# Substitutions in a minibinder against an Actinomycetes NUDIX protein

The target was a NUDIX domain-containing protein from Actinomycetes.

Target sequence: MPHTSPTDGWTTCDLGHRHWGLVGAAGLLVHRPGPAGPEALLQHRVEWSHHGGTWGTPGGALHEGESATEGALREAGEELGLLPGQLTLGELSVDDHGGWSYSTVLATPVDELDPARLVLDRESTEVAWVSLADPGVELHPGLAAALPTLLGLVG

Starting binder sequence: SVEERLREVFSEEQMRDVMKLPLRMREVFELEVLELMEEYRSPEQRAALRAAAAAELELYKGIEYNNF

All structures and binding effects described here were predicted by computation, and none was measured.

## Design 1: L23R and N66P

In the starting binder, Leu23 on helix 3 grazed target Glu123, while Asn66 in the C-terminal loop hydrogen-bonded to target His19 and lay against Trp100. With L23R and N66P, predicted affinity increased, and both were kept.

Arg23 still only brushed target Glu123, but Pro66 settled among target Trp20, Ala25, Gly60, Trp100 and Tyr102. Proline's ring restricts the backbone and may have held the loop in a suitable shape, although neither substitution was tested alone.

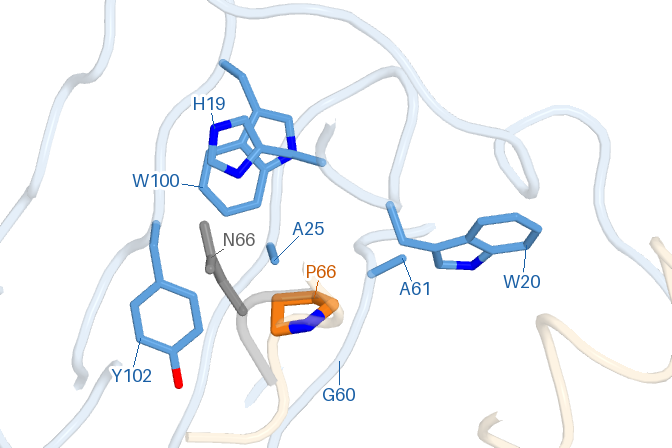
N66P near target His19, Trp20, Trp100 and Tyr102, with the old side chain gray, the new one orange and target residues blue. Here and below, any dashes link polar atoms that lie close in one sampled model; the description keeps to bonds found in a majority of the models.

## Design 2: K20Y and E64R

K20Y replaced a helix 2 lysine that skimmed target Trp48 and His50. E64R replaced a loop glutamate that hydrogen-bonded to target His19 and paired its backbone with Arg18 and Trp20. The combination was predicted to strengthen binding and became the best design so far.

Tyr20 rested against target His50. Arg64 kept the backbone pairing, lay along target His17 and His19, and hydrogen-bonded to His17. Ring-to-ring contact and arginine's long reach could both have helped.

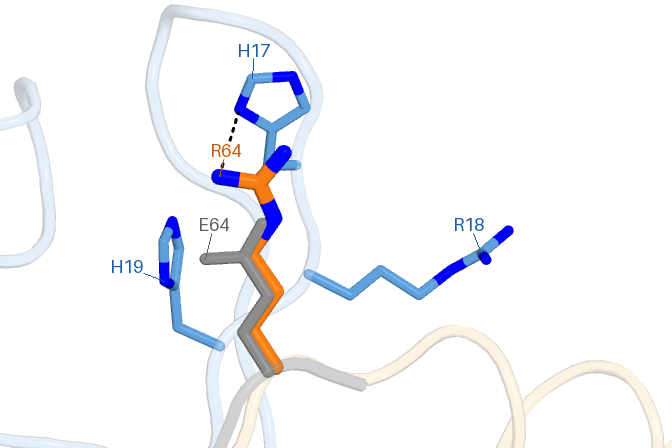
E64R beside target His17, Arg18 and His19.

## Design 3: Y20W and P66W

Y20W and P66W put tryptophans in place of the tyrosine on target His50 and the proline near target Trp20 and Gly60. Predicted affinity decreased, so neither was kept.

The binder's new Trp20 still met target His50, adding a backbone hydrogen bond. Trp66 touched target His19, Trp100 and Gly142, and binder Asn67 lost its hydrogen bond to target His140. The extra bulk may have displaced the loop.

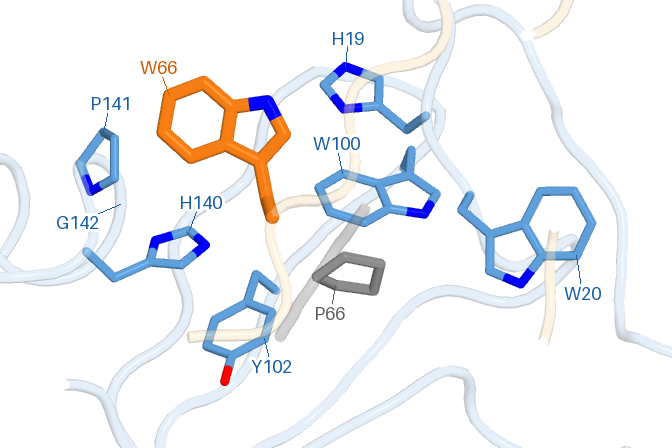
P66W among target His19, Trp20, Trp100 and Gly142.

## Design 4: P22A and V28W

P22A removed a loop proline touching target His50, and V28W enlarged a helix 3 valine touching target Thr4 and Trp20. This pair was predicted to weaken binding greatly and was discarded.

The binder could not be placed reliably, leaving its new contacts unknown. Crowding at position 28 or a looser loop at 22 were plausible causes.

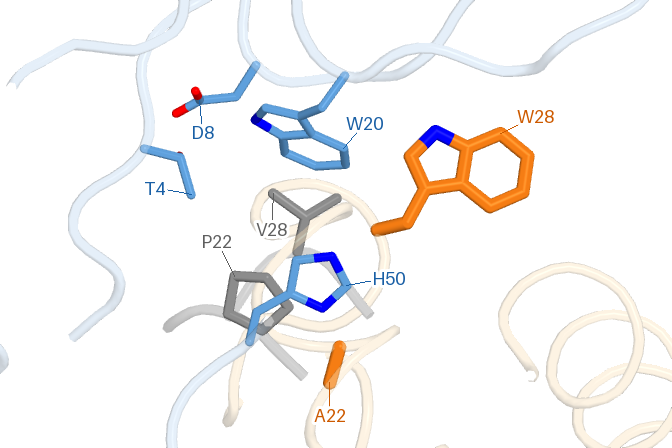
V28W and P22A overlaid on the earlier pose, with target Thr4, Asp8, Trp20 and His50.

## Design 5: P66N and N67P

P66N and N67P moved the proline one position along. Pro66 had nestled by target Trp20 and Gly60, and Asn67 had hydrogen-bonded to target Arg45 and His140. Relative to design 2, predicted affinity decreased.

Asn66 made only glancing contacts. Pro67 met target Tyr102 and formed a backbone hydrogen bond with Gly142, but the bonds to Arg45 and His140 disappeared. Any benefit of proline apparently depended on its exact position.

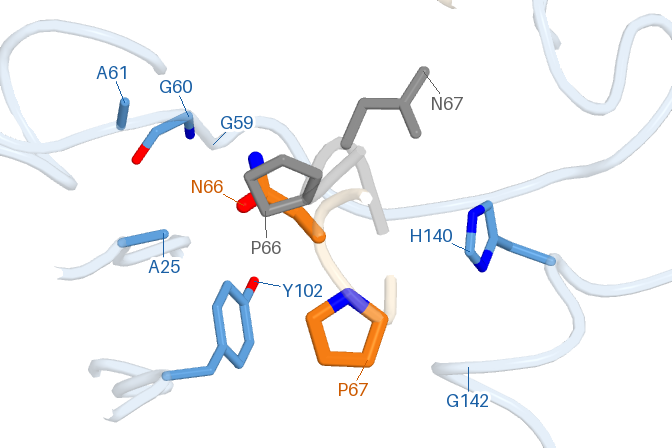
P66N and N67P near target Gly60, Tyr102, His140 and Gly142.

## Design 6: R64H and F68Q

R64H shortened the residue bonded to target His17, while F68Q replaced the terminal ring lying on target Tyr102, Gly142 and Leu143. Binding was predicted to weaken, and design 2 remained the best design so far.

His64 kept its packing and backbone pairing but lost the bond to target His17. Gln68 no longer reached target Leu143, and a polar amide probably suited that nonpolar surface less well.

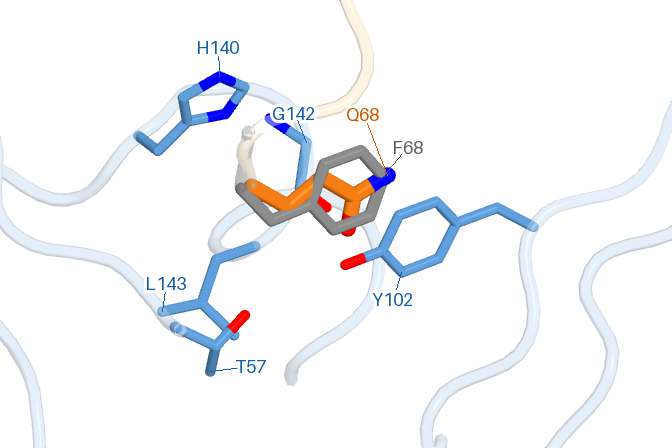
F68Q beside target Thr57, Tyr102, Gly142 and Leu143.

## Design 7: M25V and R64K

M25V altered a helix 3 methionine resting on target Trp20, and R64K preserved the positive charge next to target His17. Predicted affinity decreased sharply, and both were dropped.

No dependable model of the complex emerged. Valine is shorter than methionine and less suited to helices, and lysine lacks arginine's flat hydrogen-bonding group, so either might have contributed.

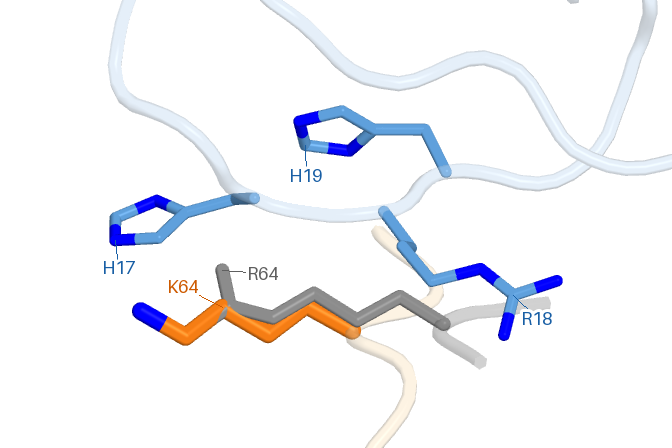
R64K with target His17, Arg18 and His19.

## Design 8: Y20Q and R64E

Y20Q removed the ring against target His50, and R64E returned the partner of target His17 to glutamate. Together they were predicted to weaken binding compared with design 2.

Gln20 scarcely reached target His50, and Glu64 retained only its backbone pairing. This suggested that at least one of the side-chain contacts gained in design 2 mattered.

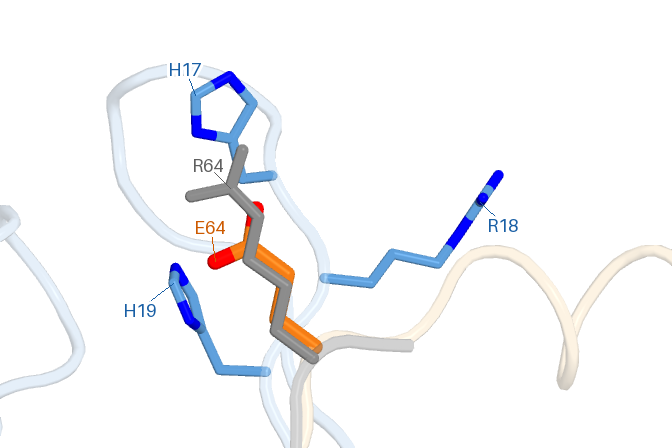
R64E next to target His17, Arg18 and His19.

## Design 9: P22Q and P66I

P22Q and P66I replaced two loop prolines, the first against target His50 and the second by target Trp20 and Gly60. A large decrease in predicted affinity followed, so both prolines stayed.

The binder's position was too uncertain to assign contacts. Freeing both loops may have raised the cost of adopting the bound shape.

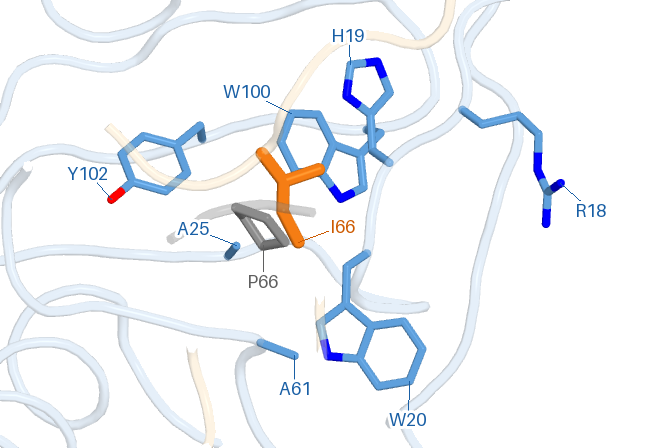
P66I near target Trp20, Ala25, Trp100 and Tyr102.

## Design 10: Y65E and N67S

Y65E put an acid in place of a loop tyrosine lying on target Trp20. N67S shortened the residue bonded to target Arg45 and His140. Predicted affinity increased, making this the best design so far.

Glu65 formed a salt bridge with target Arg45, hydrogen-bonded to His140 and touched His50. Ser67 bonded to target Arg45 through both backbone and side chain, and lay against Gly59. Satisfying that positively charged arginine plausibly helped offset losses elsewhere: Pro66 left target Ala25 and Tyr102, and Phe68 lost a backbone bond to target Thr57. Binder Tyr20, Arg23 and Arg24 also gained contacts.

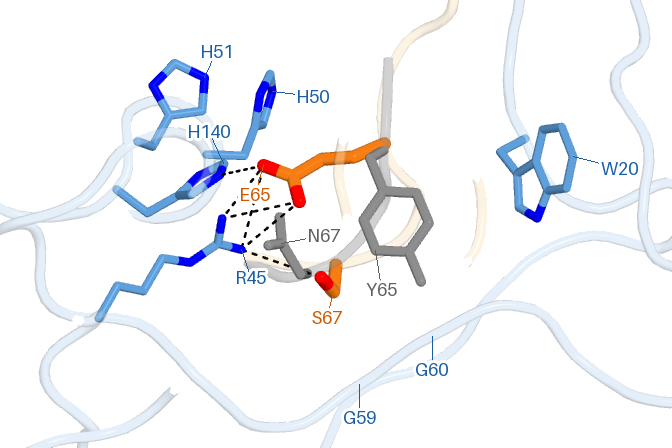
Y65E and N67S among target Trp20, Arg45, His50, Gly59 and His140.

## Design 11: R23N and E65G

R23N and E65G neutralized two binder residues that formed salt bridges, Arg23 with target Glu123 and Glu65 with target Arg45. The substitutions were predicted to weaken binding substantially and were not retained.

Asn23 touched target Glu123 without the charge pairing, Gly65 merely grazed target Trp20, and Ser67 lost its side-chain bond to target Arg45. Lost charge complementarity was a likely cause, perhaps compounded by glycine's flexibility.

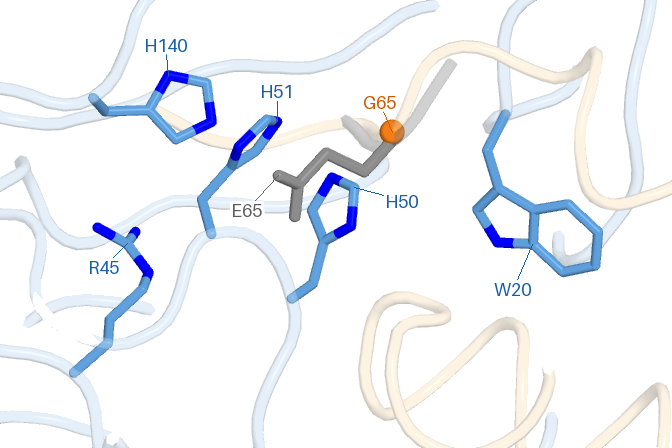
E65G with target Trp20, Arg45, His50 and His140.

## Design 12: Y20A and M25S

Y20A trimmed a tyrosine that now contacted target Ser49, His50 and His51, while M25S trimmed the methionine on target Trp20. Predicted affinity decreased steeply, leaving design 10 in place.

The prediction gave no trustworthy arrangement to inspect. Alanine and serine were probably too small to cover the target's rings, but their effects could not be separated.

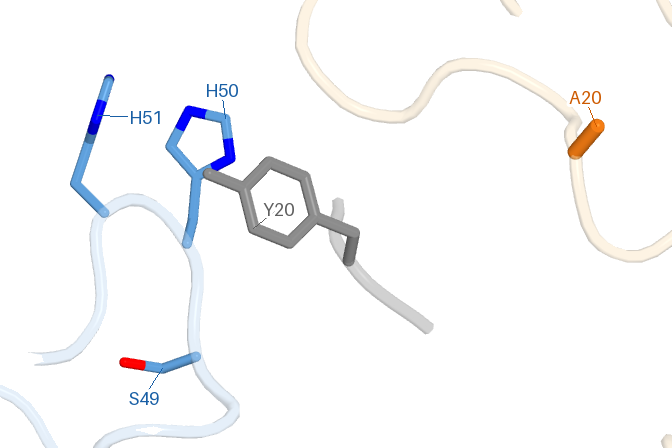
Y20A overlaid on the earlier pose, beside target Ser49, His50 and His51.

## Design 13: L21A and I63M

L21A changed a loop leucine with no consistent target contact. I63M changed a loop isoleucine set among target Trp10, Arg18, His19 and Trp20. Binding was predicted to be much weaker, and the pair was set aside.

The complex was too uncertain for contacts to explain this. Flexible methionine may have fitted less snugly than branched isoleucine, or Leu21 may have supported the binder's own fold.

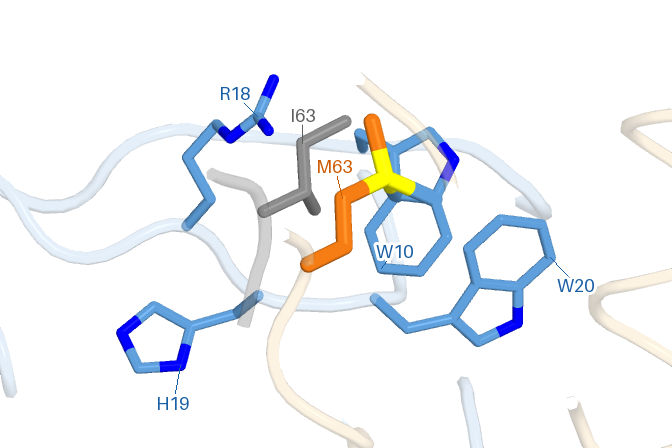
I63M among target Trp10, Arg18, His19 and Trp20.

## Design 14: L21N and P66R

L21N made that same leucine polar, and P66R replaced the proline now touching target Trp20, Gly60 and Ala61. Against design 10, predicted affinity decreased greatly.

No reliable binding mode was found. A long, charged residue at 66 could have disrupted the loop's fit, though the loss of Leu21 again offered another explanation.

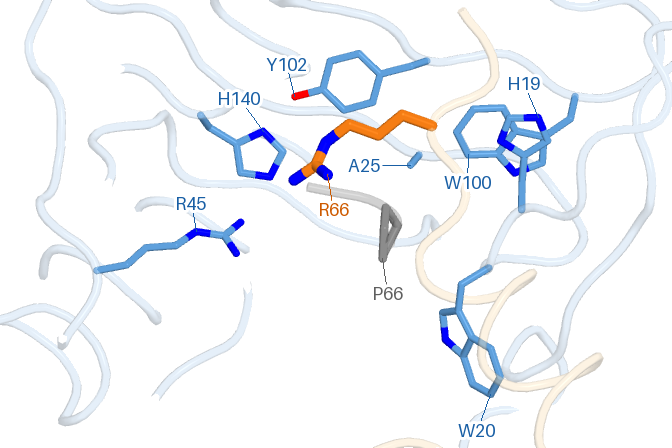
P66R overlaid on the earlier pose, near target Trp20, Arg45, Trp100 and Tyr102.

## Design 15: I63R and S67T

I63R introduced charge where isoleucine met target Trp10, Arg18 and Trp20. S67T added a methyl group to the serine against target Arg45 and Gly59. These were predicted to weaken binding severely, and neither was carried forward.

New contacts could not be assigned with confidence. Arg63 might have been repelled by target Arg18, and Thr67 might have been cramped.

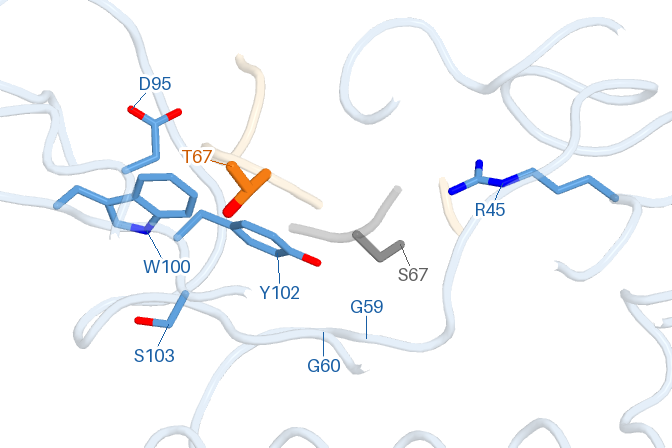
S67T overlaid on the earlier pose, with target Arg45, Gly59, Gly60 and Tyr102.

## Design 16: V28L and I63L

V28L and I63L kept both sites hydrophobic. Val28 had touched target Asp8 and Trp20, and Ile63 the target patch around Trp10 and Trp20. Predicted affinity decreased by a wide margin, and both were rejected.

The binder's placement was again uncertain. Leucine branches farther from the backbone than valine or isoleucine, so shape probably mattered at one or both sites.

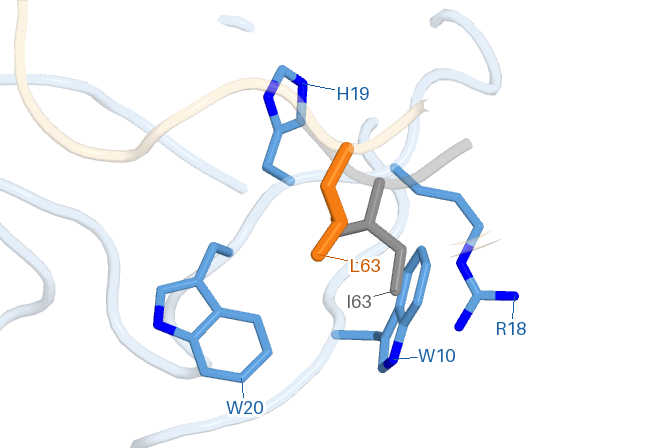
I63L beside target Trp10, Arg18, His19 and Trp20.

## The resulting binder and what the target favored

Design 10 was the best overall, with far higher predicted affinity than the start. It carried K20Y, L23R, E64R, Y65E, N66P and N67S.

Final binder sequence: SVEERLREVFSEEQMRDVMYLPRRMREVFELEVLELMEEYRSPEQRAALRAAAAAELELYKGIREPSF

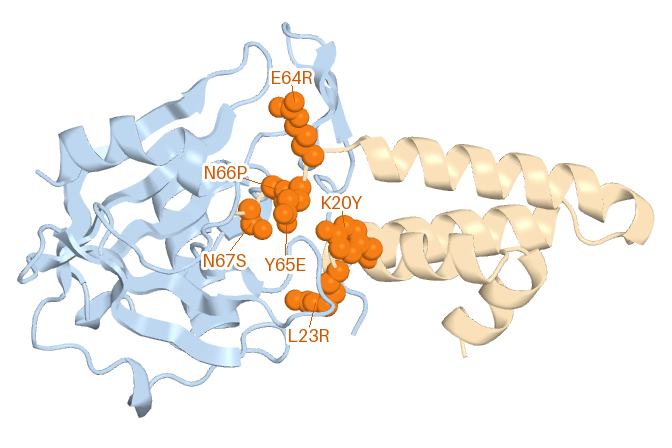
The final complex, with the target pale blue, the binder pale orange and side chains that differ from the start as orange spheres.

The predictions favored a C-terminal loop that carried much of the interface: branched, nonpolar Ile63 against target Trp10 and Trp20, long Arg64 reaching target His17, and rigid Pro66 by target Gly60. They also favored acidic Glu65 and small, polar Ser67 at target Arg45, with aromatic Phe68 on target Tyr102 and Leu143.

Elsewhere, the preferred binder placed the rings of Tyr20 and Pro22 on target His50, and paired positive Arg23 and Arg24 with target Glu123 and Asp8. Its hydrophobic Met25, Val28, Leu59 and Tyr60 covered the target's Trp10 and Trp20 patch.

The predictions disfavored designs that reshaped binder positions 25, 28 or 63, removed Pro22 or Pro66, broke the salt bridges, or replaced Leu21. Because substitutions always came in pairs, each single-position preference remained an inference.